# Substitutions in a nanobody designed against an actinomycete plasmid activator

The target is the plasmid replication, integration and excision activator from Actinomycetes.

Target sequence: MAIPHNFRVTFDEAFPHGCYMVGEVEQIKDFEASTASKPVFARDKATGEFVWQVTVVDCDPDARDKTVKIKVSSPVRPVPPAPLAGLPFIPVEFDGMTVTPWLNGQRIAYSVRAREMRAPRAAGKPSTASAGSAAGKDAA

Starting nanobody, numbered sequentially along the chain: QVQLVESGGGLVQPGGRLRLSCAASGFSISRAQMQWYRQSPGTERELVAAILGFSDYTDYGDSVKGRFTISRDNAKTTVYLEMNSLKPEDTATYYCSAYYGDELYWGRGTQVTVSS

The two are predicted to dock like this:
């Protein structure tokens, strides 16, 4: 049996308190092929798609103040949800997430990838209206 | 009920400094995005600084970067704006704002006047 080098995770498993996108979506360059005047952009070896980077801040109150950089493979630049009132920090979620451990010097670090960035789903809403406590009256 | 009360505004000479405070009540700022906006007469409201209440990640408007510092004290439920090297262009009403529970809340504002 071989343990894979990457592990699928759900967004809720990786960010149980959610996260906020900060800054802008960046397109990752292929440093070996790029020059200062002629950028060459990195591609996902498995899909051939461009690789984008989204920086997020974990909302977990017990997390350190560290940002997480998430790589997204997509043929087009991922579009973040529209920010409310021009706020610089945008709540986001990701689908198709994987984590890959790697050795950074003497420490284990994790590379985080996703297939899609999207607006948060309505948290806590029941899939059936009935079951219960119709907490109901959420507005937004 | 969410409330935001700004204080610390006033009249100051160019090159001076002020510290604004925003006392928050009715929610935990540790779960919010907190920010300062400003608006001068005849202009649109502009973002000055923002901080996440669950981290120390911050962002600043280009015109204030390097001169202003946003901070928070979750135990006192208060957000601060330290304003250094003030310029006449910084004259505005400064508003504390909170994004919490998918809603955006505003304080009443405090006036800062930089007069030479």
């Amino acid at each position: 049996m071989a343990i894979p080098h990457n592990f699928r995770v759900t967004f809720d498993e990786a960010f149980p308190h959610g996260c906020y996108m900060v800054g802008e979506v960046e397109q990752i360059k292929d440093f070996e092929a790029s020059t200062a005047s002629k950028p060459v952009f990195a591609r996902d070896k498995a899909t051939g798609e461009f690789v984008w980077q989204v920086t997020v801040v974990d909302c977990d109150p017990d997390a350190r103040d560290k940002t997480v950089k998430i790589k997204v493979s997509s043929p087009v630049r991922p579009v973040p949800p529209a920010p409310l009132a021009g706020l610089p920090f945008i709540p986001v979620e990701f689908d198709g997430m994987t984590v890959t451990p790697w050795l950074n010097g003497q420490r284990i670090a994790y590379s985080v990838r996703a297939r899609e960035m999207r607006a948060p789903r309505a948290a806590g809403k029941p899939s059936t209206a009935s079951a219960g406590s119709a907490a109901g009256k959420d507005a937004a | 009920q969410v409330q935001l009360v700004e204080s610390g505004g006033g009249l100051v000479q160019p090159g001076g400094r002020l510290r604004l405070s925003c006392a928050a009540s009715g929610f935990s700022i540790s779960r919010a995005q907190m920010q300062w906006y400003r608006q001068s007469p005849g202009t649109e409201r502009e973002l000055v600084a923002a901080i996440l209440g669950f981290s120390d990640y911050t962002d600043y408007g280009d015109s204030v970067k390097g001169r202003f510092t946003i901070s928070r004290d979750n135990a006192k439920t208060t957000v601060y704006l330290e304003m250094n090297s003030l310029k006449p262009e910084d004259t505005a009403t400064y508003y504390c704002s909170a994004y919490y529970g998918d809603e955006l809340y505003w304080g009443r504002g405090t006036q800062v006047t930089v007069s030479s």

Nothing here is measured in an assay; every structure and every effect on binding is a model's prediction.

## 1. F54T + Y57L

Predicted binding of the target remains comparable after F54T + Y57L. Both substitutions lie in CDR2. In the parent, the best design so far, F54 rests against target Y20, D58 and C59. The smaller, polar T54 gives up Y20, keeps C59, hydrogen bonds to the backbone of target D58 and uses its own backbone to bond with target K66. Binder L57 retains the tyrosine's contacts with target V22 and F89 but loses V57 and T67, and the pose shifts. New polar contacts may offset the lost aromatic surface. The starting design remains the parent.

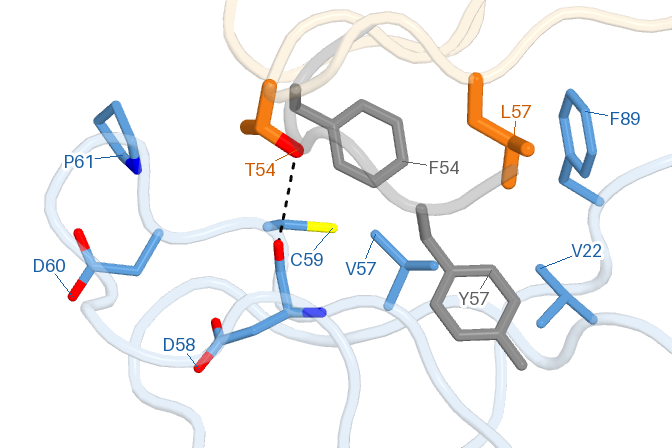
F54T + Y57L near target V22, V57, D58, C59 and F89, with old side chains in gray, new ones in orange and target residues in blue. Here and below, any dashes link polar atoms that lie close in one sampled model; the text goes by what most predictions agree on, which may be fewer bonds.

## 2. Q33Y

When introduced into the parent, Q33Y is predicted to impair binding severely. Q33, in CDR1, lies against target L87 and F89 and hydrogen bonds to the F89 backbone. With tyrosine in its place, the model finds no reliable arrangement of the complex. A plausible reading is that the large, rigid ring cannot fit beside this hydrophobic loop or reproduce the amide's bond. Q33 is retained.

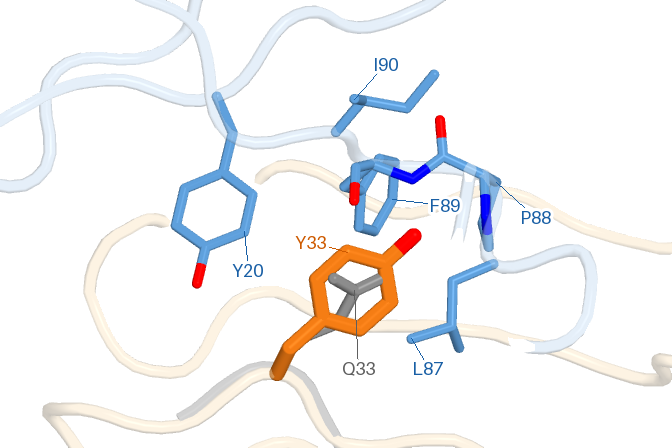
Q33Y laid onto the parent's pose, with target Y20, L87, P88, F89 and I90.

## 3. I51D + F54D

Variant I51D + F54D is predicted to be strongly affinity-lowering. In the parent's CDR2, I51 only grazes target F89, while F54 meets target Y20, D58 and C59. The variant cannot be placed on the target with confidence. An aspartate at binder position 54 would sit near the acidic target D58, and one at position 51 may disturb the nanobody's own fold, since this residue commonly points inward. Either could be responsible, and neither is carried forward.

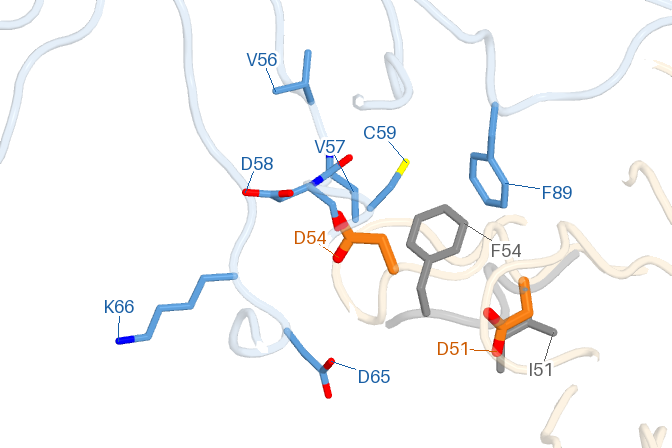
I51D + F54D laid onto the parent's pose, with target V57, D58, C59, D65, K66 and F89.

## 4. F54T + D102Y

Modelled binding improves after F54T + D102Y. As in step 1, binder T54 hydrogen bonds to the backbone of target D58 and stays against C59. In CDR3, D102 has no stable partner, whereas Y102 reaches target P91, P120 and the helical residue A122. Proline and alanine offer nonpolar surfaces well suited to an aromatic ring.

The pose shifts, with binder Y99 gaining a bond from its backbone to target Y20 and binder D59 losing contact with target F89. The added CDR3 surface is an attractive explanation, but neither substitution is tested alone. This variant becomes the parent.

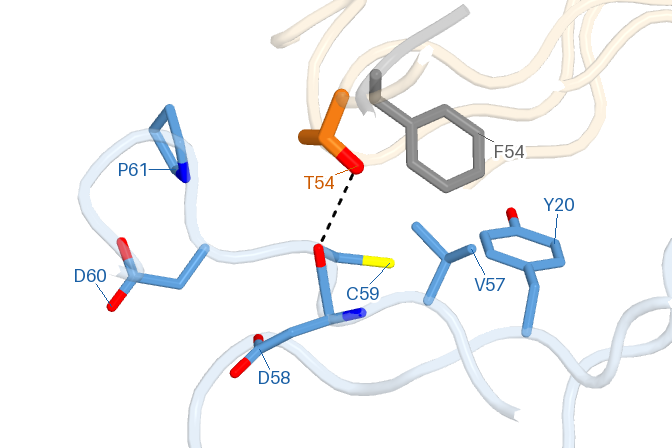
F54T with target Y20, V57, D58, C59, D60 and P61.

## 5. S30L + L52D

Introducing S30L + L52D is expected to weaken binding greatly. In the parent, S30 of CDR1 touches target P61, and L52 of CDR2 sits against the patch formed by target Y20, V57 and F89. No dependable complex emerges for the variant. Burying a carboxylate on this largely nonpolar patch would cost hydration with no opposite charge in return, which makes L52D the likelier cause, although S30L cannot be excluded. The parent is unchanged.

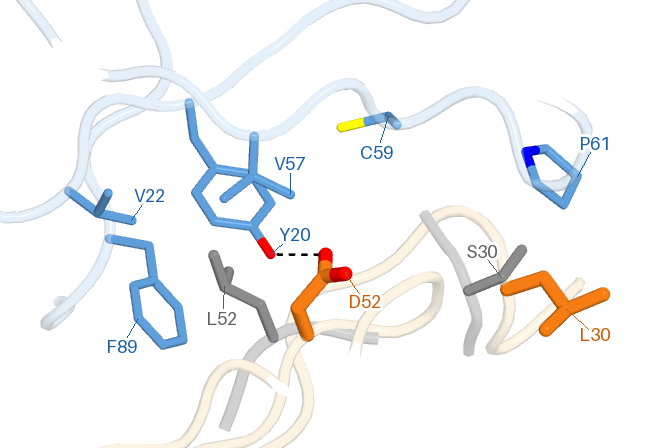
S30L + L52D with target Y20, V22, V57, C59, P61 and F89.

## 6. S55Y

Variant S55Y is predicted to be affinity-enhancing. The short S55 of CDR2 touches only target V57. Tyrosine extends along a target loop, lying against R64, D65 and K66 and hydrogen bonding to the backbones of A63 and R64. It probably suits this polar stretch because the ring can cover the aliphatic parts of charged residues while the hydroxyl engages the main chain.

Nearby, binder T54 trades its contacts with target D58 and C59 for bonds to the D60 and P61 backbones. Binder A50 gains contact with target F89, and binder R31 no longer rests against target H17. S55Y joins the parent.

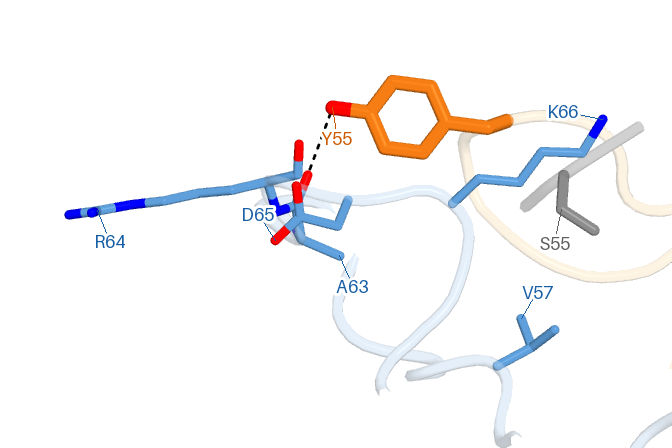
S55Y with target V57, A63, R64, D65 and K66.

## 7. R31L + T54V

Computed binding stays about level after R31L + T54V. In CDR1, L31 replaces the arginine's hydrogen bond to target H17 with nonpolar contact to the same residue. Binder V54 resembles threonine in shape but lacks the hydroxyl, so it loses the bonds to the target D60 and P61 backbones and rests against C59. Binder Y55 also loses its bonds to the target backbone and its contact with R64, while binder Y57 gains a bond to target T67. The lost bonds appear to be dispensable or compensated here. The parent stays as it is.

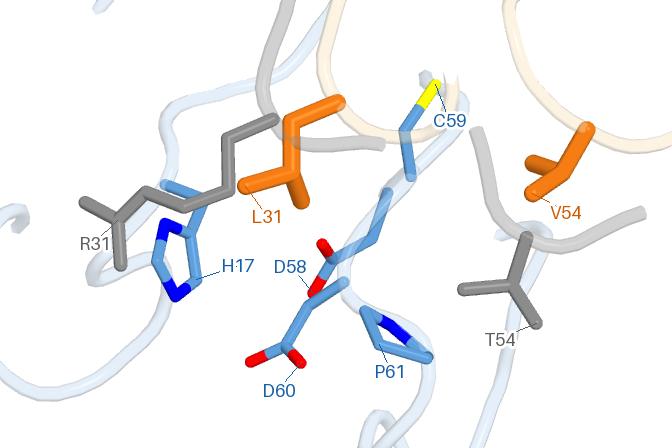
R31L + T54V with target H17, D58, C59, D60 and P61.

## 8. R31Y

When introduced alone, R31Y has little predicted effect on binding. The binder's new ring lies against target H17 and P61 in place of the arginine's hydrogen bond to H17. Binder T54 loses its bonds to the target D60 and P61 backbones, and Y55 its bond to A63. In exchange, the backbone of binder Q33 bonds to target Y20, binder Y37 contacts target A85, and T54 settles against P61. Together with step 7, this suggests that position 31 accepts varied chemistry. The substitution is not adopted.

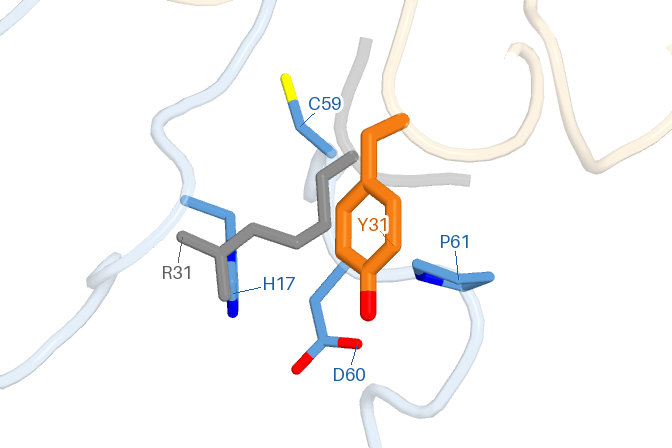
R31Y with target H17, C59, D60 and P61.

## 9. Y57V

Variant Y57V is predicted to lower affinity sharply. Binder Y57 spans target V22, V57, K66, T67 and F89. The valine keeps the contacts with target V57, K66 and F89 but falls short of V22 and T67. Leucine at this position, tolerated alongside F54T in step 1, also loses T67 yet still reaches V22. Enough length to cover target V22 may therefore matter more than aromaticity, although the two variants have different parents. Y57 is retained.

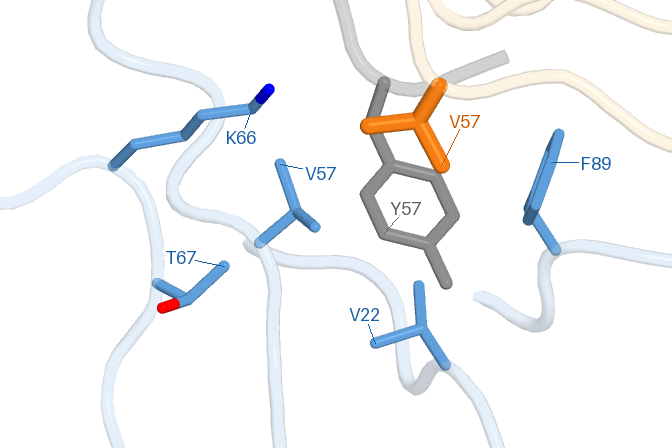
Binder substitution Y57V with target V22, V57, K66, T67 and F89.

## 10. G101R

Predicted binding deteriorates substantially after G101R. Neither glycine nor arginine makes a persistent target contact from this CDR3 position. In CDR2, T54 loses its bonds to the target D60 and P61 backbones but rests against P61, and Y55 exchanges its bond to target A63 for one to D60 and a contact with V57. Step 8 loses the same bonds without a penalty, so the contacts do not explain this result. Glycine may permit a CDR3 conformation that arginine disfavors. The parent keeps G101.

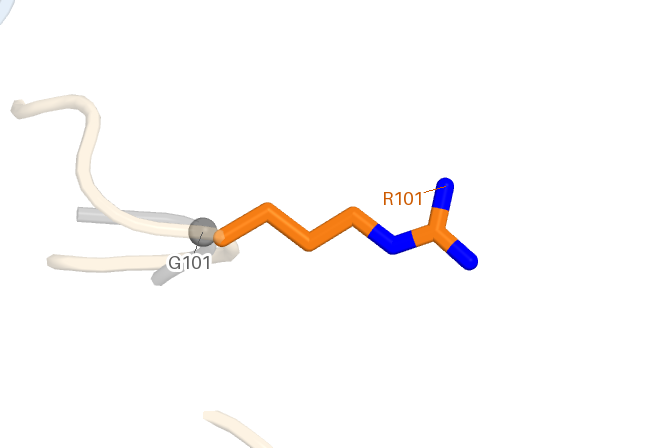
G101R, with no target residue close enough to be drawn.

## 11. R31L + L52V

Introducing R31L + L52V improves predicted binding. Binder L31 again replaces a hydrogen bond to target H17 with nonpolar contact. Binder V52, though shorter than leucine, still meets target Y20, V57 and F89.

The neighboring binder T54 gains a main-chain hydrogen bond with target D58 and a bond to the C59 backbone, and now rests against P61 instead of bonding to it. Binder Y55 loses its bond to target R64. A more compact residue 52 may let CDR2 sit closer to the target backbone, but neither substitution is isolated. Both enter the parent.

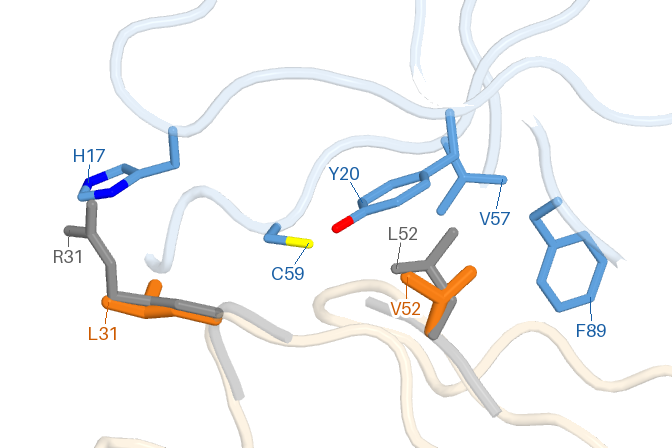
R31L + L52V with target H17, Y20, V57, C59 and F89.

## 12. Y99L

Variant Y99L is computed to be affinity-enhancing. Y99, in CDR3, contacts target Y20, L84, L87 and P91. Leucine keeps only L87 and P91, and binder Y102 gains contact with target P91. The gain thus comes with a smaller footprint at position 99. A compact aliphatic side chain may fit the leucine and proline surface better and leave room for the Y102 ring. Y99L is carried forward.

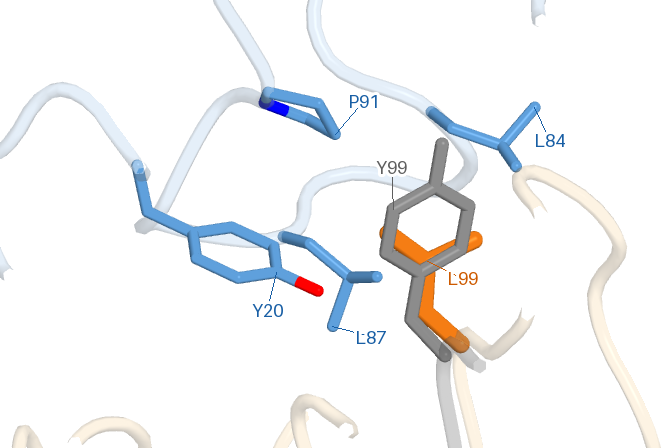
Y99L with target Y20, L84, L87 and P91.

## 13. T54S + Y55S

Modelled binding falls steeply after T54S + Y55S. In the parent, binder T54 bonds to the target backbone from D58 to D60, and Y55 covers target A63 through K66 while bonding to the A63 backbone. Of these bonds, S54 keeps only one to D58, though it touches C59 and P61. S55 reaches only target K66, which binder Y57 no longer contacts.

New contacts from binder S30 to target P61 and from the Q33 backbone to target Y20 evidently do not compensate. The loss agrees with step 6, which favors tyrosine over serine at position 55, but T54S may also contribute. The parent is retained.

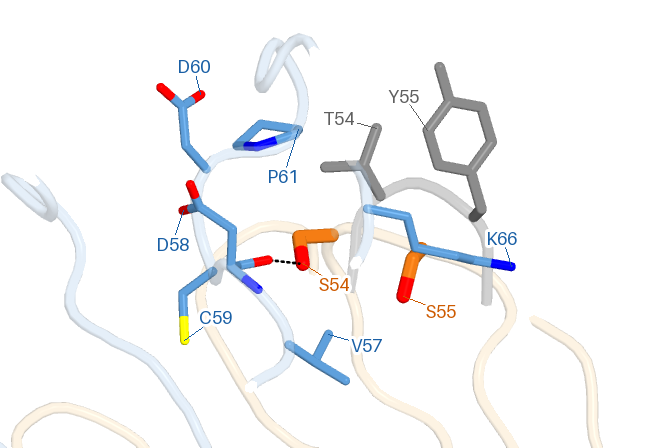
T54S + Y55S, with the parent laid onto the new pose, beside target V57, D58, C59, D60, P61 and K66.

## 14. Q33L + Y55Q

When introduced together, Q33L + Y55Q are predicted to impair binding markedly. Binder L33 preserves contact with target Y20, L87 and F89 but cannot make the glutamine's hydrogen bond to the F89 backbone. Binder Q55 bonds to the target R64 backbone and touches K66, covering much less of the loop than tyrosine does. Binder T54 also loses its bonds to target D58 and C59, while L99 gains contact with target Y20. Both substitutions remove plausible anchors, and their shares cannot be separated. Neither is kept.

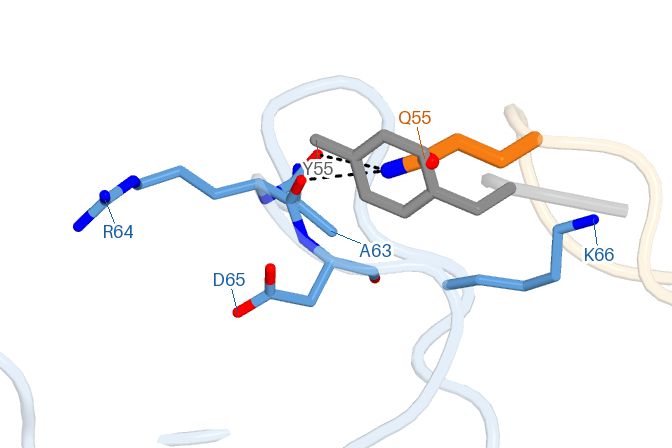
Y55Q with target A63, R64, D65 and K66.

## 15. Q33L + Y102E

Variant Q33L + Y102E is predicted to be affinity-lowering. Binder L33 again lacks the bond to the target F89 backbone, and here contacts Y20, P88 and F89 but not L87. Binder Y102 covers target P91, P120, A122 and A123, whereas E102 merely brushes P120, as might be expected of a carboxylate facing prolines and alanines. Binder Q35 and framework Y37 both lose contact with target L87, and Y37 loses its bond to the A85 backbone. Either substitution could account for the decline, and the parent is unchanged.

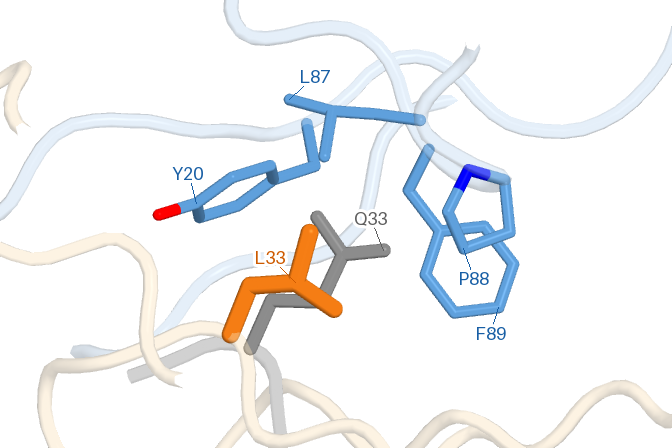
Q33L with target Y20, L87, P88 and F89.

## Final design

The best design is the variant from step 12, which carries R31L + L52V + F54T + S55Y + Y99L + D102Y. It is predicted to bind far better than the starting nanobody, and its interface is modelled with confidence.

Final sequence: QVQLVESGGGLVQPGGRLRLSCAASGFSISLAQMQWYRQSPGTERELVAAIVGTYDYTDYGDSVKGRFTISRDNAKTTVYLEMNSLKPEDTATYYCSALYGYELYWGRGTQVTVSS

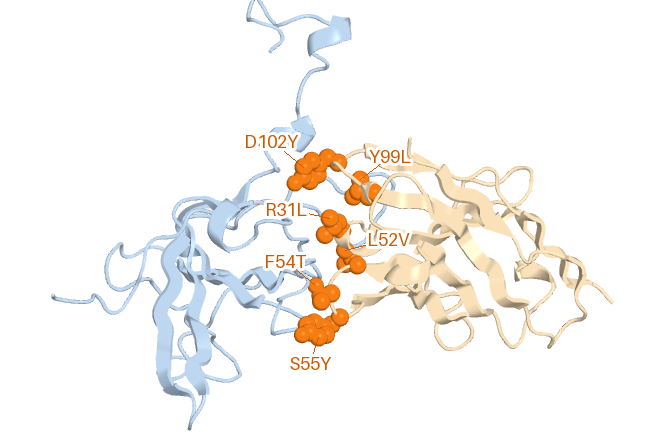
The final complex, with the target in pale blue, the binder in pale orange and side chains that differ from the start as orange spheres.

## What the target wants from a binder

The predictions favor a binder that covers the nonpolar surfaces of the target's loops and hydrogen bonds to their exposed backbone. Around target Y20, V22, V57 and the L84 to P91 loop, they favor glutamine at binder position 33 to bond with the F89 backbone, a compact hydrophobic residue such as valine at 52, a long side chain such as tyrosine at 57, and leucine at 99. Binder Q35, Y37, L47, A50, D59 and L104 complete this surface, although their importance is untested.

Along target D58 to K66, the preferred pairing is threonine at binder position 54 and tyrosine at 55, with firmer evidence for the tyrosine. Tyrosine at 102 suits target P91, P120, A122 and A123, though it is only tested alongside other substitutions. Position 31, facing target H17, is permissive.

The predictions disfavor tyrosine at binder position 33, valine at 57 and arginine in place of G101. Combinations that put leucine at 33, remove the ring at 55, or introduce acidic side chains at 51, 52, 54 or 102 also fare poorly. Size appears to need matching to each site, since a larger side chain is favored at 55 and a smaller one at 99.